# Fitting a minibinder to a RelE/ParE toxin

How can a small protein cover a surface where oily side chains lie next to glutamines and positive charges? Burying the oily groups is favorable, but polar groups that lose their water need new partners. That is the problem posed by this largely helical site on a RelE/ParE family toxin from a Paraburkholderia type II toxin-antitoxin system.

Target sequence: MTIVSFACRDTAALFAGRRIPRFVAIEAAAMRKLQQVHAAVTLSFLRVQGRRLEPSNGDLAGSYSIRINGQWRICFDFANGEASQVRIIDYH

Starting binder, 94 residues: SPLLQIKGLLTMFYDLMMDEGDKKAAKRAYKMLKKFLKKYVPKKDAKEIIKALKKILKSDDKKEIKKIFKELAKTTKDNKDKAIAKILEGIVNQ

Predicted structure:
């Protein structure tokens, strides 16, 4: 049900409470969204946000993103109540 | 953990109301919050929290919404589980 791995060292450090220069402008919003991902027991928990949660444009089911704002997203894989490969990406 | 799930839903509900202005999504979060609160939180506290969230859903005034959250944090702290009160304070003070 929790975040079990990160694909991005900066995202992991931000979640651990460190200030990350490239994320400074979105620090509070990114932390709030990461906490929501961390709290998710099921994918339906996150689908409450509607279109803000989207399947990634990957070939395989199980990859998702959540909008932080118009520019930034959190990407992750979700299976068996666990979020993995979590990373913040610039998406414009 | 139920407390972590309640924290995530409260944070999501607040963001949907305050940052995004999306009452439809906030209502979905409210429905899920109501289930978790009734199951895991003492009945008196759960009723107070649910009542406040319902009042927030009906409001179009962000100052009023923030005030209701602040008042709920105070009331919950007085009655009860300091963990939920701490969550509410954290949300409002961001």

Every structure and binding effect here, however believable, is computed and not measured. Each candidate is made from the best binder so far, called the working design, and compared with it. Mutations always refer to the binder.

## Helices 1 and 2

What does E20->Y + M32->L + P42->G do? Binder E20 forms salt bridges with target R52 and R67, binder M32 rests on target F45 and V48, and P42 has no lasting contact.

Result: The candidate comes out behind in the prediction, with no reliable placement on the target. Losing an acid beside two arginines may contribute.

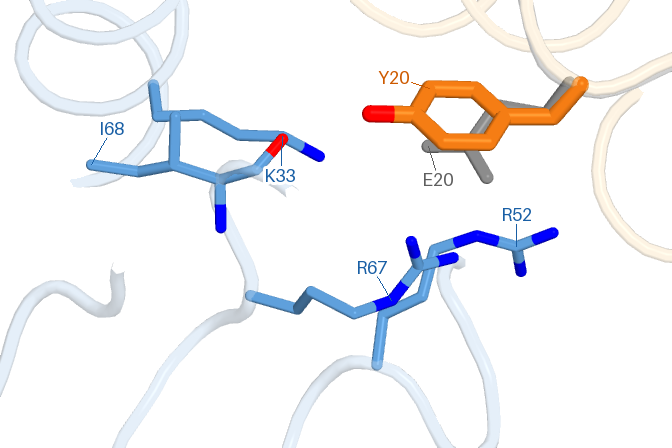
E20->Y overlaid on the earlier pose near target K33, R52 and R67, with the old side chain gray, the new one orange and target residues blue. Here and below, any dashes link polar atoms that lie close in one sampled model; the discussion ignores those that don't recur across predictions.

How does M12->L + L16->F + R28->H fare? M12 lies against target Q36, F45, V48 and Q49, and L16 against target R52. Binder R28 hydrogen-bonds to the backbone of target V48.

Result: It is predicted to bind more weakly, and its position is uncertain. Several contacts are disturbed together, so the cause is unclear.

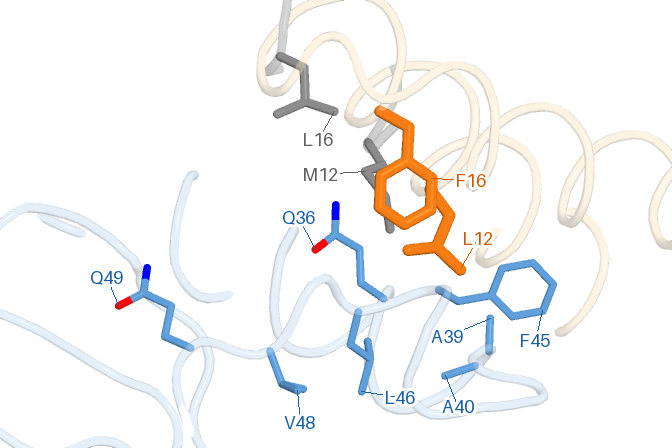
M12->L + L16->F near target Q36, F45, V48 and Q49.

What about M12->F + L16->F + E20->L? These helix 1 positions span the target from F45 to R52 and R67.

Result: This candidate falls behind in the prediction and finds no convincing fit. The rings may crowd the surface, and leucine cannot form E20's salt bridges.

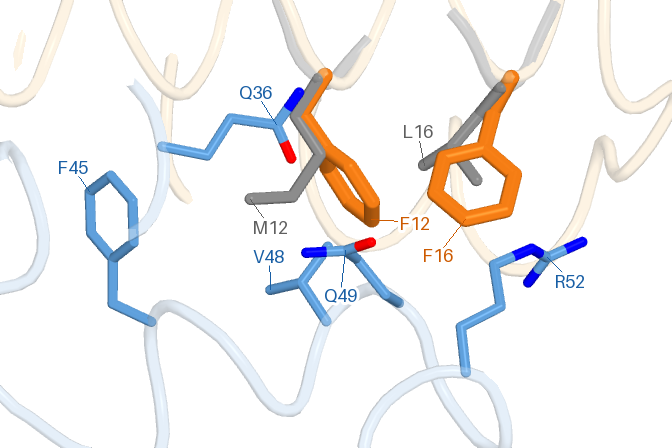
M12->F + L16->F overlaid on the earlier pose near target F45, V48 and R52.

What happens with R28->H alone? The helix 2 arginine reaches the backbone of target V48.

Result: Predicted binding is weaker, with no dependable pose. Histidine is probably too short to make that hydrogen bond, which could also help explain the earlier candidate containing it.

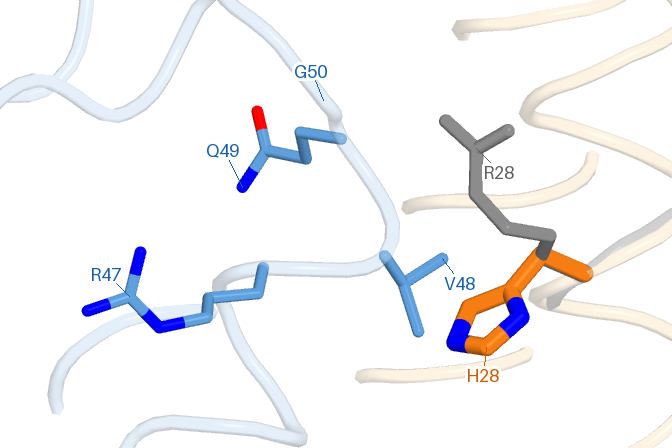
R28->H overlaid on the earlier pose near target V48 and Q49.

Where does D19->V + A29->V + M32->L lead? D19 pairs with target R32, A29 grazes target V48, and binder M32 covers target F45 and V48.

Result: It comes out behind in the prediction, and its placement is unresolved. Branched side chains may fit poorly against V48, though no mutation is isolated.

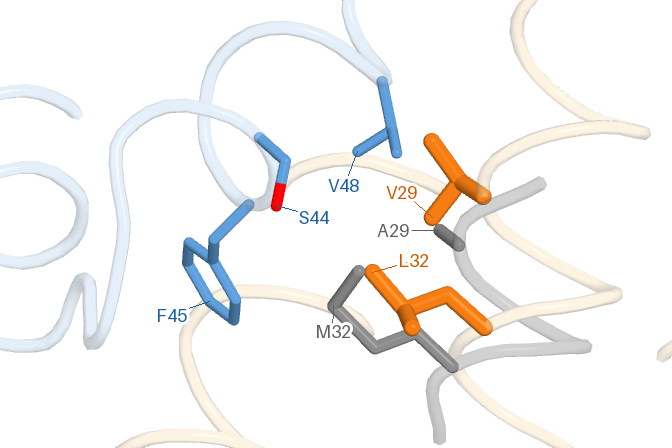
M32->L + A29->V near target F45 and V48.

## Around the target's arginines

Does I91->L matter? This helix 5 isoleucine makes no steady contact with the target.

Result: The candidate comes out ahead in the prediction and becomes the working design. L91 just brushes target R32, too little to explain much; leucine's greater liking for helices may help.

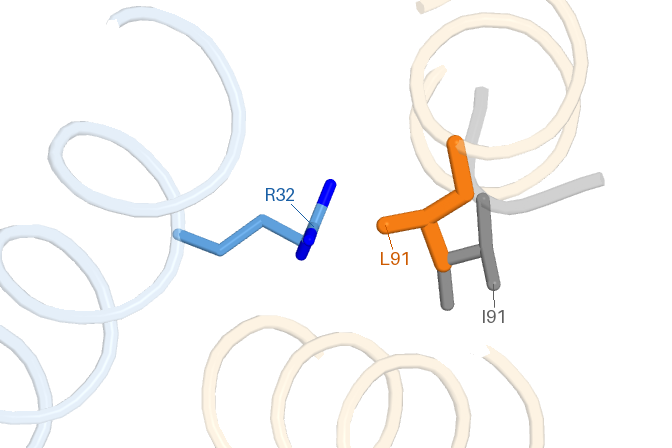
I91->L near target R32.

What follows from T11->W + D19->T? In the starting binder, T11 leans on target R32 and D19 forms a salt bridge with it.

Result: The pair is predicted to bind more weakly and has no trustworthy pose. Either the added bulk or the missing charge could be responsible.

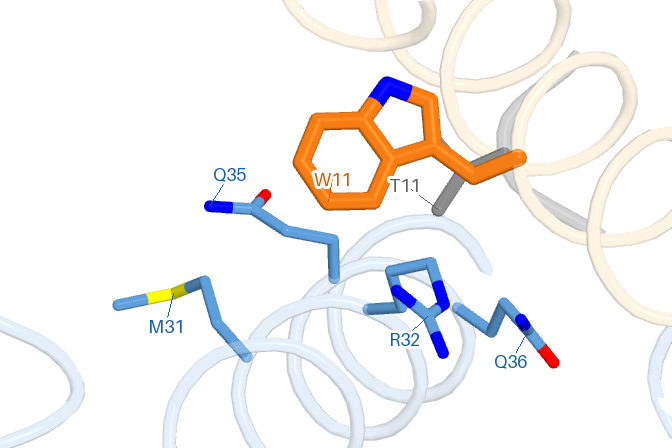
T11->W near target R32, Q35 and Q36.

And E20->D + I87->T? E20 starts out paired with target R52 and R67, while I87 in helix 5 has no regular target partner.

Result: This candidate is predicted to bind more tightly, and both mutations are kept. D20 holds R52 but gives up R67, and T87 gains no contact. A shorter acid seems sufficient, but the contacts do not explain the gain.

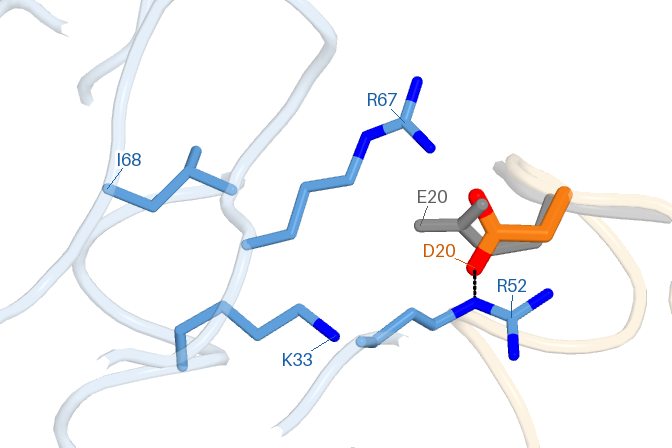
E20->D near target K33, R52 and R67.

What is the effect of K7->E + M12->N + Q94->K? K7 skims target Q35, and M12 contacts target Q36, F45 and V48. The terminal Q94 touches target A28 and hydrogen-bonds to target R32.

Result: It lands far behind in the prediction, without a credible pose. Asparagine likely covers the oily patch poorly, and lysine may repel R32.

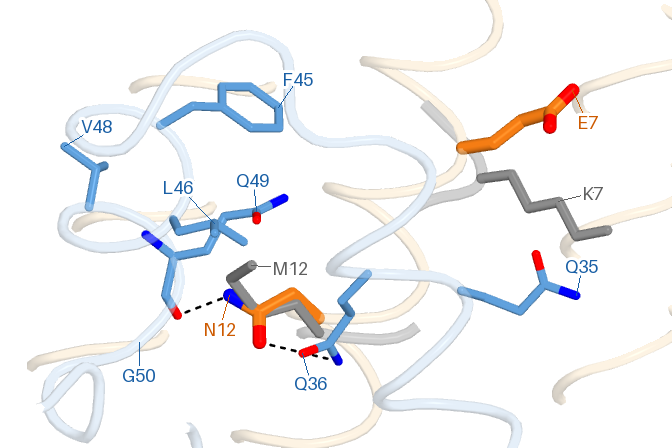
M12->N + K7->E near target Q35, Q36, F45 and V48.

How does T11->W + Q94->L compare? T11 sits against target R32 and Q36, and Q94 supplies its hydrogen bond to R32.

Result: Predicted binding is much weaker. W11 touches R32 and Q35 but leaves Q36, while L94 stays against target A28 and R32 without the hydrogen bond. Either loss may matter.

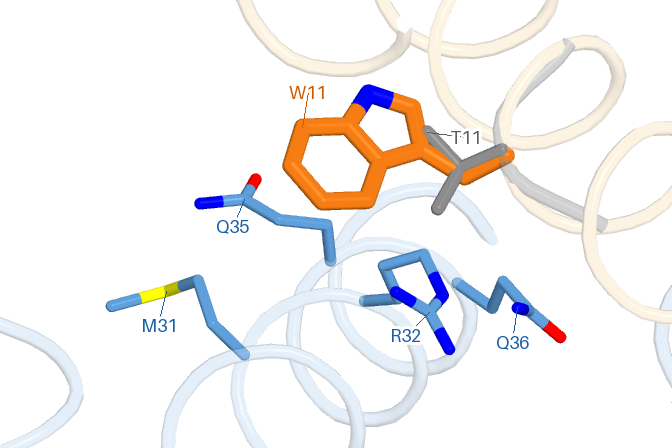
T11->W near target R32, Q35 and Q36.

What does D15->S + D22->P + A29->G bring? D15 forms salt bridges with target R32 and K33 and a hydrogen bond with Q36. Loop residue D22 pairs with target R52, and A29 lightly touches target V48.

Result: The candidate comes out far behind in the prediction and cannot be placed reliably. Stripping acids from a positive surface is a likely cause, and glycine may also loosen helix 2.

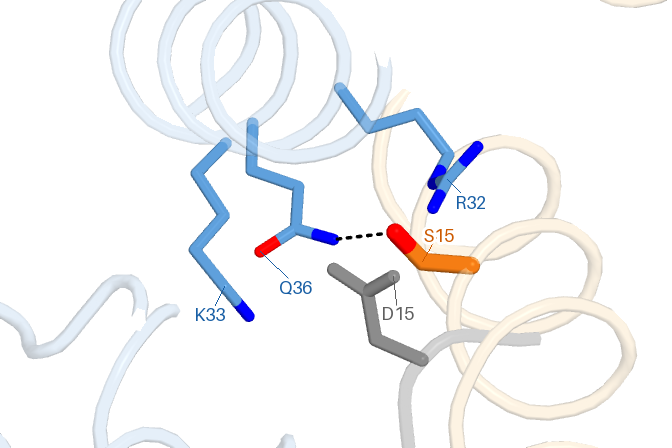
D15->S near target R32, K33 and Q36.

## Along helix 1 and out to the loops

How does the binder take Q5->K + L16->F + D22->E? Q5 contacts target V41 and F45, L16 contacts target Q49 and R52, and D22 pairs with R52.

Result: It is predicted to bind much more weakly, in no settled orientation. Every candidate with F16 fares poorly, suggesting crowding, but that mutation is never tested alone.

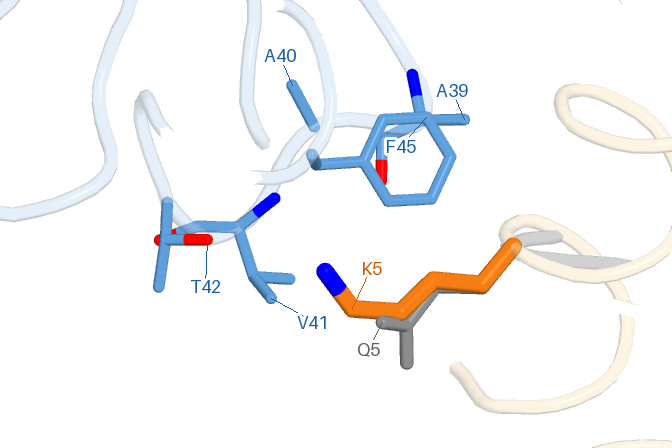
Q5->K overlaid on the earlier pose near target V41 and F45.

What comes of T11->L + L16->V + D81->N? T11 meets target R32 and Q36, L16 meets target Q49 and R52, and loop residue D81 has no stable contact.

Result: The candidate moves ahead in the prediction and becomes the working design. L11 adds Q35 to its contacts, V16 retains only Q49, and binder M12 regains Q49. N81 stays clear of the target. Leucine may fill the space at position 11 better than threonine or tryptophan, though the mutations share the credit.

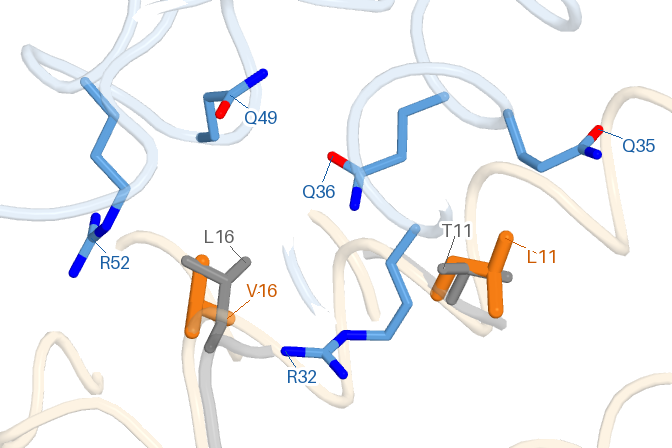
T11->L + L16->V near target R32, Q35, Q36, Q49 and R52.

What about L4->F + Q94->M? L4 lies on target H38 and A39, while Q94 touches target A28 and hydrogen-bonds to target R32.

Result: Much weaker binding is predicted. Both new residues keep the same neighbors, but the hydrogen bond disappears. That echoes Q94->L and suggests the bond matters, although F4 may also cost something.

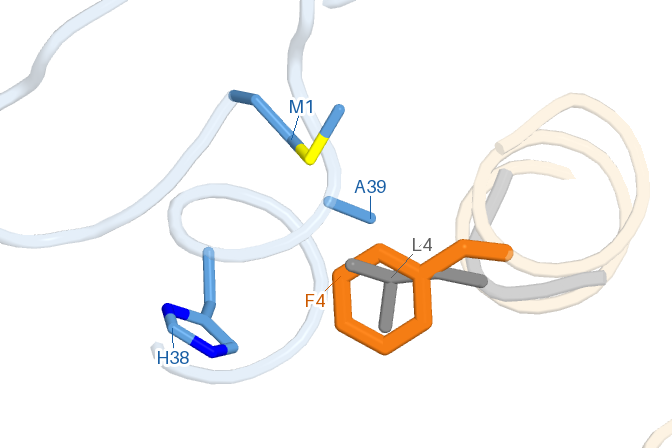
L4->F near target H38 and A39.

Does V41->A make a difference? This valine in a binder loop has no persistent target contact.

Result: The prediction is about level, and the working design keeps valine. Alanine makes no contact either, which probably explains the indifference.

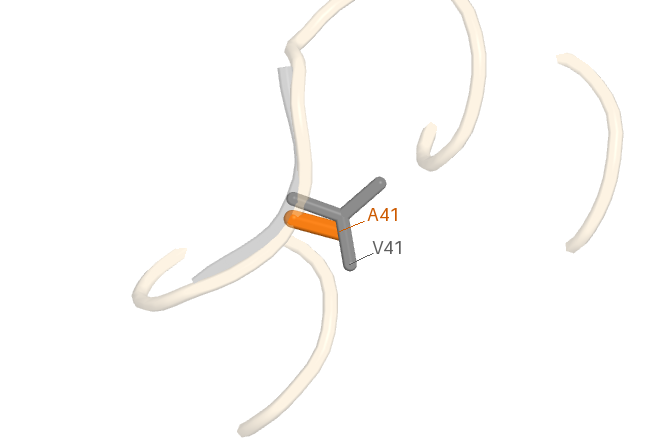
V41->A, with no target residue near enough to draw.

How does D19->V + D45->T + K80->G turn out? D19 now pairs with target R52. Binder D45 in helix 3 and K80 in a loop have no steady partners on the target.

Result: Tighter binding is predicted, and all three mutations carry forward. V19 only grazes target R32, and T45 and G80 make no lasting contact. Binder M12 gains target L46 and D15 nestles against target K33, while binder A25 loses target Q49 and Q94 loses target A28. Helix 1 may be seated better. The acid at 19 appears dispensable here, so D19->V need not explain the earlier setback that included it.

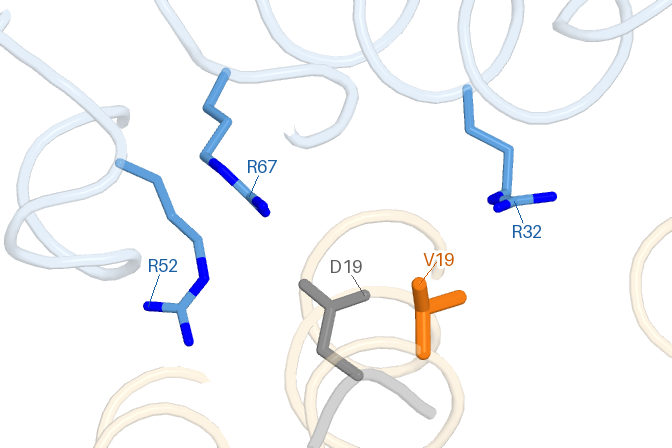
D19->V near target R32, R52 and R67.

What does G8->S + L11->A + D22->L do? G8 sits lightly against target Q36, A39 and F45. L11 covers target R32, Q35 and Q36, and D22 pairs with target R52.

Result: It comes out far behind in the prediction, with its pose in doubt. Serine may crowd a close approach, alanine covers less surface, and leucine cannot form a salt bridge.

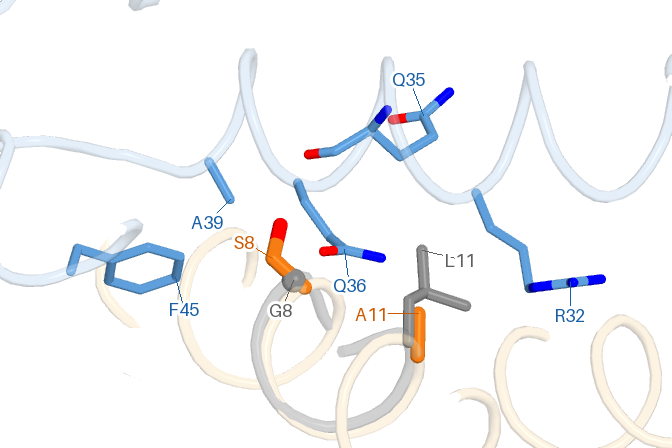
G8->S + L11->A overlaid on the earlier pose near target R32, Q36 and F45.

## What the target wants

The best design carries T11->L + L16->V + D19->V + E20->D + D45->T + K80->G + D81->N + I87->T + I91->L. It is predicted to bind far more tightly than the starting binder, with a confidently modelled interface.

Final sequence: SPLLQIKGLLLMFYDVMMVDGDKKAAKRAYKMLKKFLKKYVPKKTAKEIIKALKKILKSDDKKEIKKIFKELAKTTKDNGNKAIAKTLEGLVNQ

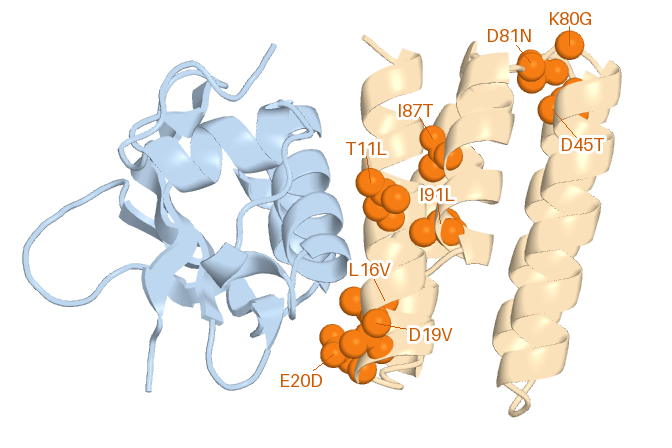
The final complex, with the target pale blue, the binder pale orange and mutated side chains as orange spheres.

The predictions favor an interface built on helix 1. Flexible, nonpolar M12 and M32 of the binder cover target F45 and V48, supported by Q5 and L9 at F45 and by L4 at target H38 and A39. Modest aliphatic side chains suit position 11, against target R32, Q35 and Q36, and position 16, against target Q49 and R52.

Around that core, the predictions favor acids: D15 for target R32 and K33, and D20 and D22 for target R52. They also favor keeping the hydrogen bonds from binder R28 to the backbone of target V48 and from Q94 to target R32.

They argue against histidine at binder position 28, aromatic rings at 4, 11, 12 or 16, removal of those three acids, and replacement of Q94. Only the first is tested alone, so the rest are inferences from combined mutations.